# Mutations in a Minibinder against Head-Tail Attachment Protein

The target is head-tail attachment protein, met here by a 92-residue minibinder.

Target sequence: MANWRDLNRKALGDVHRQFQIPAVYLTHAGGIPVPVRVRLHRKAEQANGYSEFDFGMAGNVATMSDTIIFEAAAVEGSVLSSAHVIFSADEAYNTGASFPERRGYIRVEVSAMTKAELAKLLSVVDTTTPEWSEIFPSV

Starting binder sequence: EDLEKKFEKKFKEIQKKPKSPKDYKKFLKKLGKEFIKELKKGPDDSIDRIIALFIKFVRKVFKKIPKKFYRQKKNYELYIFFDNILWELDEL

Structure prediction before any mutation:
Amino acid sequence: MANWRDLNRKALGDVHRQFQIPAVYLTHAGGIPVPVRVRLHRKAEQANGYSEFDFGMAGNVATMSDTIIFEAAAVEGSVLSSAHVIFSADEAYNTGASFPERRGYIRVEVSAMTKAELAKLLSVVDTTTPEWSEIFPSV
Amino acid sequence: EDLEKKFEKKFKEIQKKPKSPKDYKKFLKKLGKEFIKELKKGPDDSIDRIIALFIKFVRKVFKKIPKKFYRQKKNYELYIFFDNILWELDEL
């Protein structure tokens, strides 16, 4: 009998490698920025996916906000709530509640930062350091 | 019991025809529907074997579908669907 839990871990790894995107994780404006690669599930995109399938387990996720999935090892020892995850000058999120780790990943509920909120944060953060290079490349 | 043969035949059919992202999207939807159907009915075999089979074919499809296919908004929902199914399977 195949151990489907090991297969599930491998499958989630395949998904992460294919869909991970670069971001910077920042606990607060004066904190040390951490370059991360995460998966982002925007609420609007989740609703479309669930409406096509009558799948009882997936129905609970349709009531959730935007979600970011971290590799647990990448954020080990960090506080994941009330932090910032910045993808670009135009897209960033504040973190809220996290789910228990599954298969080496942690899902975190997030809320989109307003343009004013993000502009204010970026105005007081030095984005020229190497941690920011993947999302704010030098010209 | 013959579910593995059924999925293998459908997967090979997609590979034989002129392939497009739409063909793989259609296969993903069919795979998901069959899996949900089997979960709701209870399997002839153990449910663990059905889950393992589903995961194996999800991995095969991901390896064959170009990354750029999922980046289009109309197709991104299929990635989220399978990501959430795999995530929720841990509840079992």
């Amino acid at each position: 009998m195949a151990n489907w839990r090991d297969l599930n871990r491998k499958a989630l790894g395949d998904v992460h490698r294919q869909f991970q995107i670069p971001a910077v994780y920042l606990t607060h404006a004066g904190g040390i920025p951490v370059p991360v690669r995460v998966r982002l599930h925007r609420k609007a995109e989740q609703a479309n996916g669930y409406s096509e399938f009558d799948f009882g387990m997936a129905g609970n996720v349709a009531t959730m906000s935007d979600t970011i999935i971290f590799e647990a090892a990448a954020v080990e020892g960090s506080v994941l709530s009330s932090a910032h995850v910045i993808f670009s000058a135009d897209e960033a999120y504040n973190t809220g509640a996290s789910f228990p780790e599954r298969r080496g990943y942690i899902r975190v509920e997030v809320s989109a930062m307003t343009k004013a909120e993000l502009a204010k944060l970026l105005s007081v953060v030095d984005t020229t350091t190497p941690e920011w290079s993947e999302i704010f490349p030098s010209v | 019991e013959d579910l593995e043969k059924k999925f293998e035949k459908k997967f090979k059919e997609i590979q034989k025809k002129p392939k497009s992202p739409k063909d793989y999207k259609k296969f993903l939807k069919k795979l998901g529907k069959e899996f949900i159907k089997e979960l709701k009915k209870g399997p002839d075999d153990s449910i663990d074997r059905i889950i393992a089979l589903f995961i194996k074919f999800v991995r095969k499809v991901f390896k064959k579908i170009p990354k750029k296919f999922y980046r289009q908004k109309k197709n991104y929902e299929l990635y989220i669907f399978f990501d959430n199914i795999l995530w929720e399977l841990d509840e079992l």

The complexes and the binding outcomes below are all computed from a model's view of the interface; none is measured.

## Glycine in place of Glu77

The starting binder is the first working design, and this mutation falls on its helix 5. Replacing Glu77 with glycine is computed to be favorable, by a plain margin. Glu77 lies against the target's Asn48 and Gly49, with its negative charge close to the target's Glu52. Glycine keeps only light contact with Glu45, Asn48 and Gly49. Elsewhere, the binder's Phe62 gains contact with Asp14, Gln18 and Phe19, while Leu78 loses Phe53 and Leu89 loses Trp4. Relief from the repulsion between like charges probably contributes. The mutant becomes the working design.

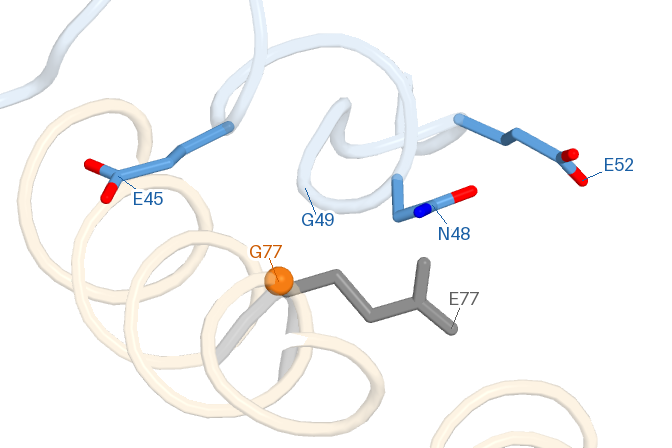
Glycine (orange) in place of Glu77 (gray), with the target's Glu45, Asn48, Gly49 and Glu52 in blue. Throughout, dashed lines are the polar contacts of just the one model drawn; the text counts only contacts that most of the models share.

## Valine in place of Asp48, asparagine in place of Leu86

This mutant changes helix 3 at position 48 and helix 5 at position 86. The pair is computed to be strongly unfavorable, so the working design stands. Val48 still rests on the target's Trp4, as Asp48 does. At position 86, leucine sits against Ala11 and Leu12, and its backbone hydrogen-bonds to Asn8; asparagine keeps only the Leu12 contact. A polar amide is probably a poor substitute for a greasy side chain here, though the two mutations are not separated.

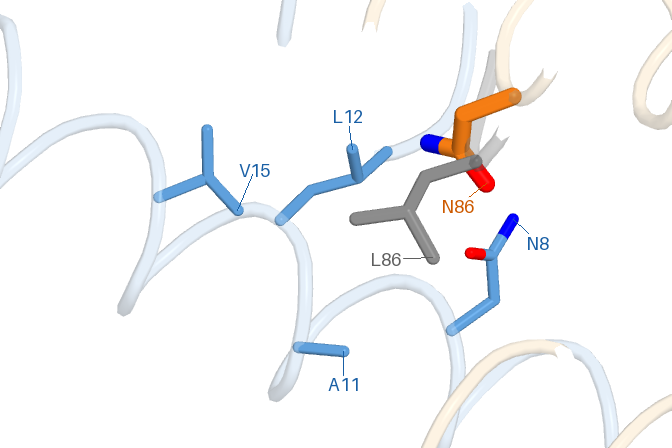
Asparagine in place of Leu86, near the target's Asn8, Ala11, Leu12 and Val15.

## Tyrosine in place of Ile80

On helix 5, tyrosine in place of Ile80 is computed to be unfavorable by a large margin, and the mutation is not kept. This happens despite added contacts: Tyr80 still packs against the target's His41, Glu45 and Gln46, as isoleucine does, and it hydrogen-bonds to Glu45 and to the backbone of Arg42. The losses are nearby. The binder's Tyr76 gives up Phe19 and its hydrogen bond to the backbone of Leu40, and Asp83 gives up Val15. The larger side chain may disturb its neighbors more than its new hydrogen bonds repay.

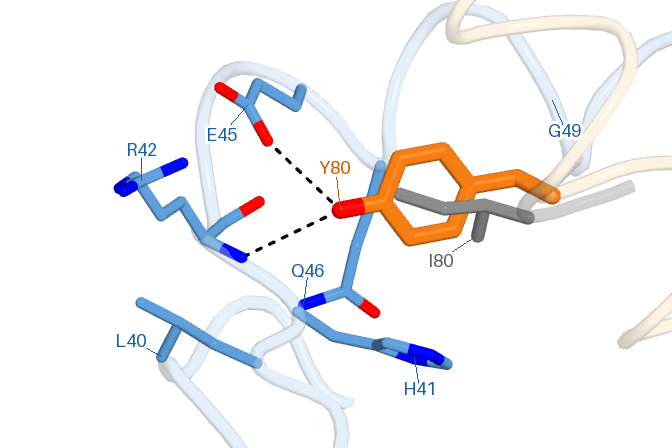
Tyrosine in place of Ile80, with the target's Leu40, His41, Arg42, Glu45, Gln46 and Gly49.

## Tyrosine in place of Phe81, tyrosine in place of Asp83

Two tyrosines enter helix 5 together, and the double mutant is computed to be far less favorable than the working design, which is retained. Phe81 packs on the target's Gly49, Ser51 and Phe53 and shares a backbone-to-backbone hydrogen bond with Gly49; Tyr81 packs on Tyr50 and Phe53 without that bond. Asp83 forms salt bridges with Arg39 and Arg107 and a hydrogen bond to His41. Tyr83 has none of these, and lies instead on Leu12, Arg39, His41 and Ile69. Polar and charged links are lost at both positions, but the contacts do not show which mutation does the damage.

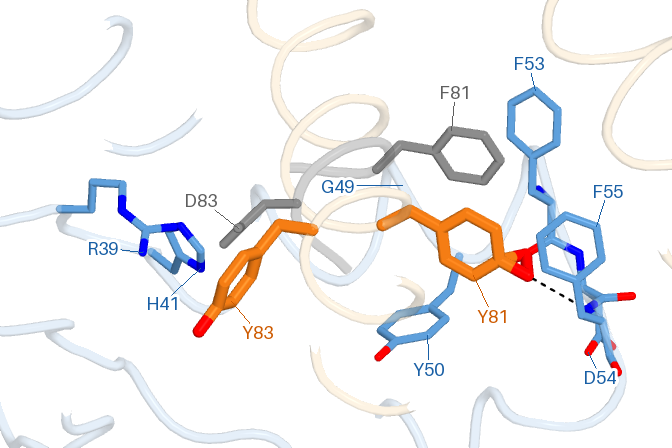
Tyrosines in place of Phe81 and Asp83, with the target's Arg39, His41, Gly49, Tyr50, Phe53, Asp54 and Phe55.

## Isoleucine in place of Leu86

Isoleucine in place of Leu86, a single mutation on helix 5, is computed to be highly unfavorable. The working design does not change. Nothing at the position itself accounts for this: Ile86 keeps the packing on the target's Ala11 and Leu12 and the backbone hydrogen bond to Asn8. Farther off, Phe62 loses Asp14, Tyr76 loses Phe19 and Ile85 loses Phe53, while Leu78 and Phe81 gain phenylalanine contacts. The two side chains are equally greasy but differently branched, so shape may matter here.

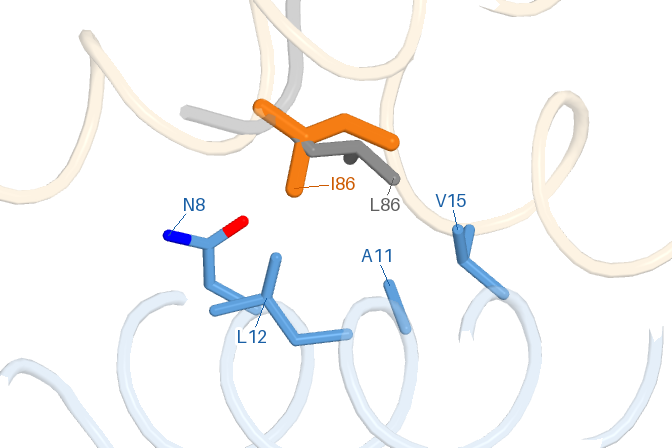
Isoleucine in place of Leu86, beside the target's Asn8, Ala11, Leu12 and Val15.

## Isoleucine in place of Phe35, glutamine in place of Phe62

Here helix 2 changes at position 35 and helix 3 at position 62. Together the mutations are computed to be unfavorable, plainly though not drastically, and neither is carried forward. Phe35 packs on the target's Phe55, a contact Ile35 does not hold. Phe62 lies on Asp14, Val15, Gln18 and Phe19; Gln62 stays near all four but touches them only lightly. The likely cost is lost aromatic, greasy surface, with the share of each position unresolved.

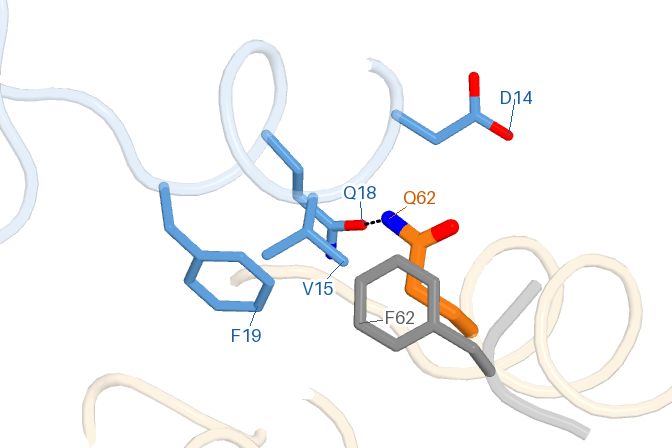
Glutamine in place of Phe62, with the target's Asp14, Val15, Gln18 and Phe19.

## Histidine in place of Tyr76, glutamate in place of Trp87

Both mutations fall on helix 5, and the mutant is computed to be far more unfavorable than the working design, which remains in place. His76 keeps contact with the target's Glu45 but loses Phe19 and the hydrogen bond to the backbone of Leu40. Trp87 is a broad contact, lying on Arg102, Tyr105 and Arg107 with a backbone hydrogen bond to Arg102. Glu87 only grazes Leu12, Arg39 and Arg107. Although arginines are near, the glutamate forms no salt bridge in the model, so its charge probably does not repay the lost aromatic surface.

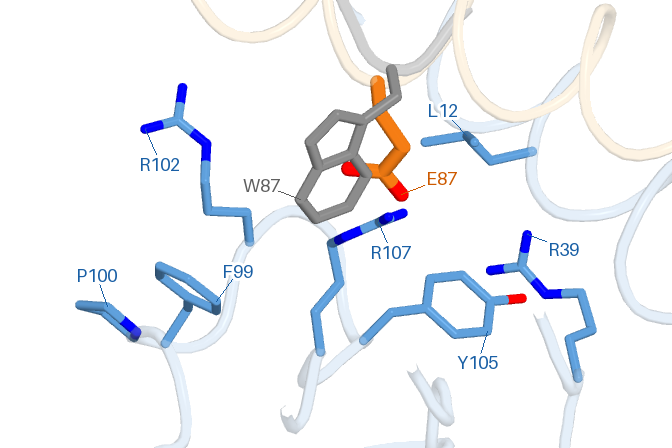
Glutamate in place of Trp87, with the target's Leu12, Arg39, Phe99, Pro100, Arg102, Tyr105 and Arg107.

## Glutamate in place of Tyr79, leucine in place of Trp87

This helix 5 mutant is computed to be neither favorable nor unfavorable: it ranks level with the working design, which is kept. Tyr79 packs on the target's Val15, Phe19, Arg39 and His41 and hydrogen-bonds to His41. Glu79 lets go of Val15, keeps the hydrogen bond and gains a salt bridge with Arg39. Leu87 retains Arg102, including the backbone hydrogen bond, and touches Leu12, but loses Tyr105 and Arg107. The new pairing of opposite charges may offset some of the lost packing.

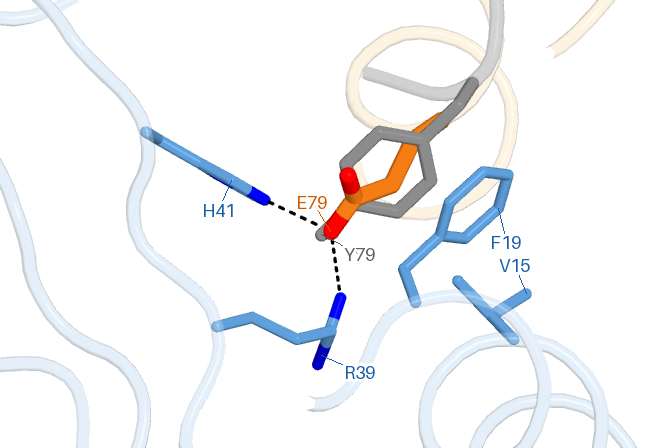
Glutamate in place of Tyr79, with the target's Val15, Phe19, Arg39 and His41.

## Histidine in place of Tyr76, valine in place of Leu92

Histidine at position 76 of helix 5 is now paired with valine at the binder's last residue, in a loop. The computed effect is neutral, and the working design carries on without either mutation. His76 again loses Phe19 and the backbone of Leu40, but it hydrogen-bonds to the target's Glu45 as well as packing on it. Leu92 rests on Trp4, whereas Val92 rests on Phe55. Each position exchanges one contact for another of similar character, which fits the level result.

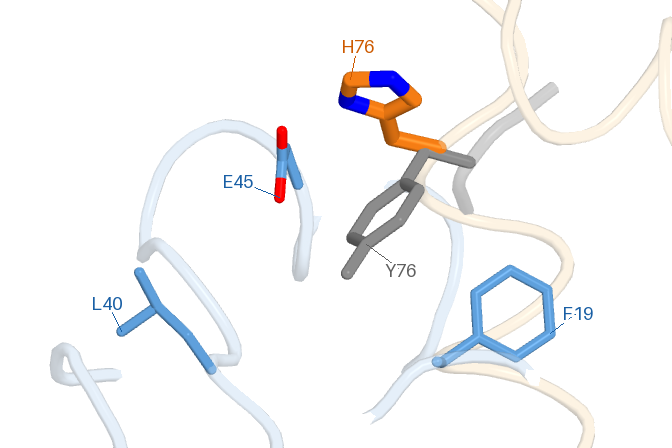
Histidine in place of Tyr76, with the target's Phe19, Leu40 and Glu45.

## Tyrosine in place of Ile55

Tyrosine in place of Ile55, in the middle of helix 3, is computed to be strongly unfavorable, and the mutation is dropped. Ile55 packs against the target's Trp4, Leu7 and Asn8. Tyr55 keeps no more than a light touch on Trp4. The disturbance extends further: Phe62 loses Asp14, Asp83 loses its salt bridge with Arg107, and Ile85 loses Phe53. A compact greasy side chain appears to suit this spot, and the larger, partly polar tyrosine does not.

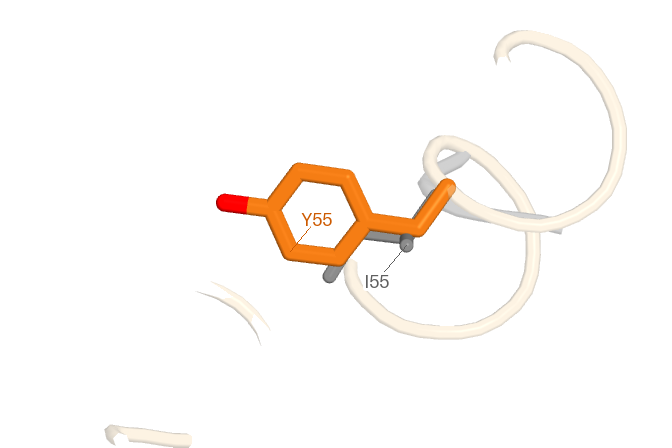
Tyrosine in place of Ile55, with the old binder laid onto the new pose; no target residue is close enough to be drawn.

## Leucine in place of Ile55, glutamate in place of Leu92

Position 55 changes again, this time to leucine and together with glutamate at the end of the chain. The mutant is computed to be unfavorable by a plain margin, leaving the working design as it is. Leu55 keeps all three of isoleucine's partners, Trp4, Leu7 and Asn8. Glu92, by contrast, has no steady contact with the target, where Leu92 packs on Trp4. Exchanging a greasy side chain for a charged one may explain part of the loss, but leucine's own effect is not isolated.

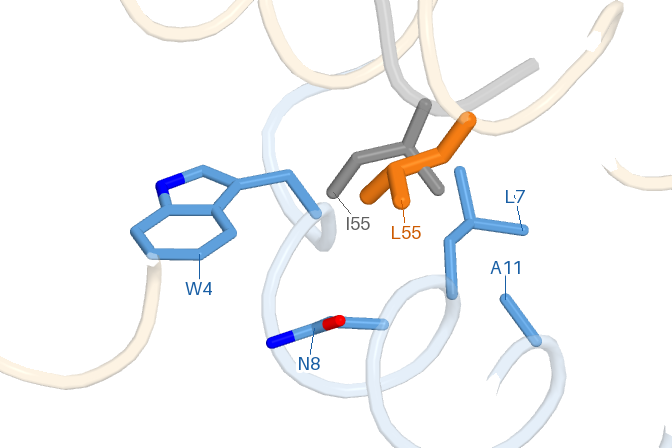
Leucine in place of Ile55, with the target's Trp4, Leu7, Asn8 and Ala11.

## Isoleucine in place of Asp48, tryptophan in place of Lys56

Two greasy residues replace charged ones on helix 3. Computed to be unfavorable by a wide margin, the pair is not adopted. Asp48 packs on the target's Trp4, and Ile48 does not. Lys56 brushes Leu7, while Trp56 finds no steady partner. Phe62 also loses Asp14 and Gln18, and Tyr76 loses Phe19. Greasy surface that meets nothing on the target is unlikely to help, though the model does not divide the blame between the two positions.

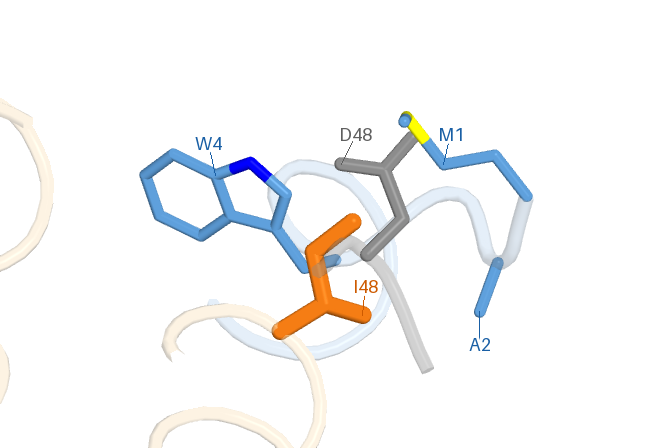
Isoleucine in place of Asp48, with the target's Met1, Ala2 and Trp4.

## Phenylalanine in place of Asp48, tryptophan in place of Asp83

This mutant puts aromatic residues where helices 3 and 5 carry aspartates. It is computed to be on a par with the working design, which is retained. Phe48 still packs on the target's Trp4. Trp83 gives up the salt bridges with Arg39 and Arg107 and the hydrogen bond to His41, but packs on Leu12, Val15, Arg39 and His41. Broad aromatic contact may therefore make up for the lost charge pairing, at least in this combination.

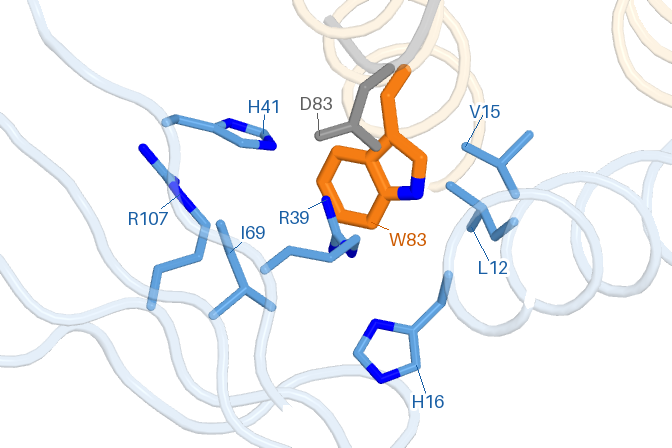
Tryptophan in place of Asp83, with the target's Leu12, Val15, His16, Arg39, His41, Ile69 and Arg107.

## Phenylalanine in place of Ile55, serine in place of Asp90

Helix 3 receives phenylalanine and helix 5 serine, a combination computed to be very unfavorable. The working design holds. Phe55 keeps Trp4 and Asn8 but loses Leu7. Ser90 still packs on the target's Arg102, without the salt bridge Asp90 makes to Arg103. Both a poorer fit at 55 and a lost charge pair at 90 are plausible causes, and this mutant cannot tell them apart.

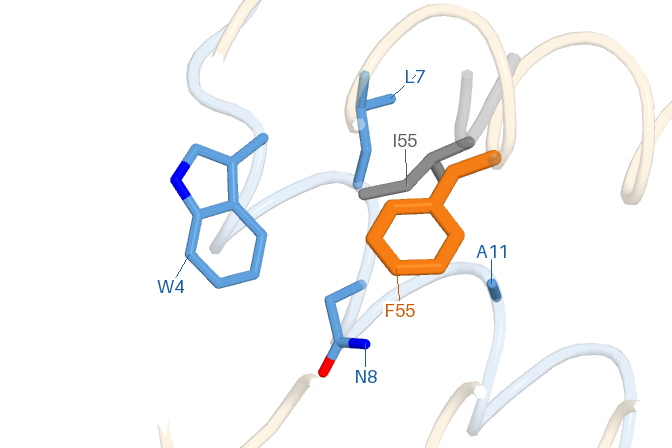
Phenylalanine in place of Ile55, with the target's Trp4, Leu7, Asn8 and Ala11.

## Arginine in place of Lys25, serine in place of Glu88

Arginine replaces lysine on helix 2, and serine replaces glutamate on helix 5. Together these mutations are computed to be favorable by a plain margin, and both enter the working design. The direct contacts barely shift. Lys25 lightly touches the target's Asn48, and Arg25 lightly touches Tyr50; Ser88 packs on Phe55 just as Glu88 does. Leu89 regains Trp4, but Lys29 loses its salt bridge with Glu52. Contacts alone do not explain the gain; an uncharged residue beside greasy Phe55 may be part of it.

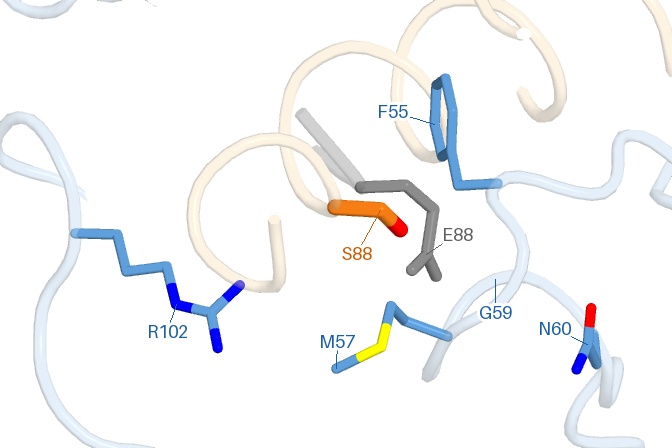
Serine in place of Glu88, with the target's Phe55, Met57, Gly59, Asn60 and Arg102.

## Arginine in place of Gln72

Gln72 lies in the loop before helix 5. Arginine in its place is computed to be sharply unfavorable, and the working design keeps glutamine. Neither residue has steady contact with the target, and the one recorded change is a gain: Arg25 hydrogen-bonds to the backbone of Asn48. The contacts therefore leave this result unexplained. An added positive charge might affect the binder itself, but nothing here shows that.

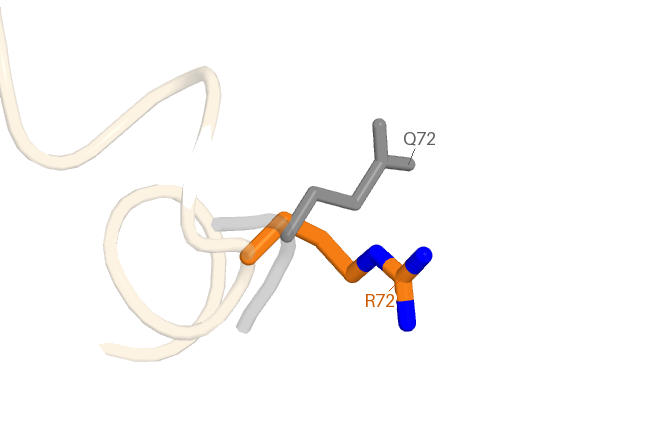
Arginine in place of Gln72; no target residue is close enough to be drawn.

## Glutamate in place of Ala52, lysine in place of Ile80

The mutations sit on helices 3 and 5, and the pair is computed to be unfavorable by a large margin; neither is kept. The binder's Ala52 packs on the target's Trp4, while Glu52 only skims Ala2, Trp4 and Leu7. Lys80 holds on to His41 and hydrogen-bonds to the backbone of Arg42, but loses Glu45 and Gln46. Charged side chains probably fit poorly where small or greasy ones pack, though the separate costs are unknown.

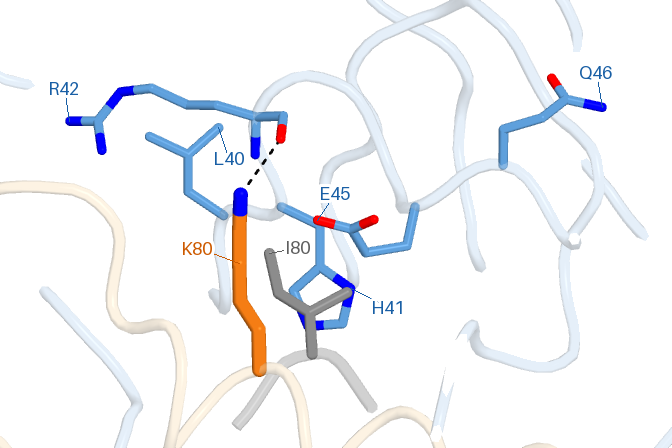
Lysine in place of Ile80, with the target's Leu40, His41, Arg42, Glu45 and Gln46.

## The final design

The best design is the starting binder with three mutations: glycine in place of Glu77, arginine in place of Lys25 and serine in place of Glu88. It is computed to be far more favorable than the start, and the model is confident of its pose.

Final binder sequence: EDLEKKFEKKFKEIQKKPKSPKDYRKFLKKLGKEFIKELKKGPDDSIDRIIALFIKFVRKVFKKIPKKFYRQKKNYGLYIFFDNILWSLDEL

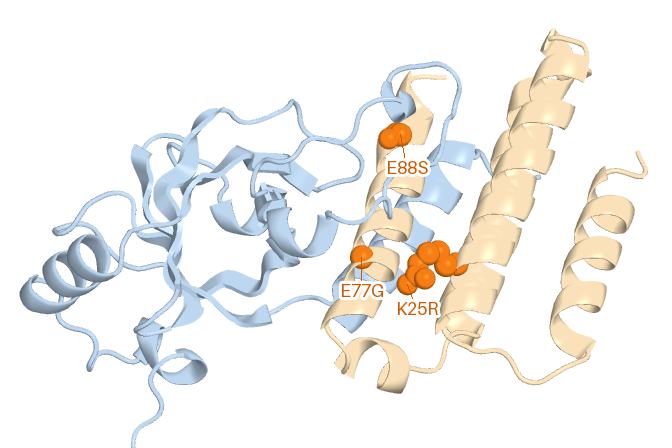
The whole final complex, with the target in pale blue, the binder in pale orange and the side chains that differ from the start as orange spheres.

## What this target wants from a binder

The predictions favor a greasy core on two binder helices. Ile55 meets the target's Trp4, Leu7 and Asn8. Tyrosine there is strongly unfavorable on its own; phenylalanine and leucine also appear in unfavorable mutants, but alongside other mutations. Leu86, against Ala11 and Leu12, is just as particular, since even isoleucine is computed to cost a great deal. Ile80, beside His41, Glu45 and Gln46, is best left greasy and moderate in size: tyrosine fails alone, and lysine fails in a pair.

Around this core, aromatic residues cover the target's surface. Phe62 on Val15 and Phe19, and Phe35 on Phe55, look worth keeping, although they are tested only together. Trp87 covers Arg102, Tyr105 and Arg107; leucine is tolerated there in one pair, while glutamate belongs to a strongly unfavorable one. Tyr76 and Tyr79 seem more flexible, since histidine and glutamate, respectively, appear in neutral pairs.

Charge depends on place. The target's arginines, Arg39, Arg102, Arg103 and Arg107, offer partners for acids such as Asp83, Asp90 and Glu91. Even so, tryptophan at 83 is neutral alongside Phe48, so that acid is not strictly required. Near the target's Glu52, the predictions favor removing negative charge, as glycine at 77 does by itself. Serine at 88, beside Phe55, is also favored, but only in company with Arg25.

What to avoid, then, is a larger or differently shaped side chain in the tight greasy spots, a charge where greasy packing is needed, and greasy residues that reach no partner. Extra hydrogen bonds are no guarantee of improvement, as Tyr80 shows. Positions away from the interface need care too: arginine at 72 touches nothing on the target and is still computed to be strongly unfavorable.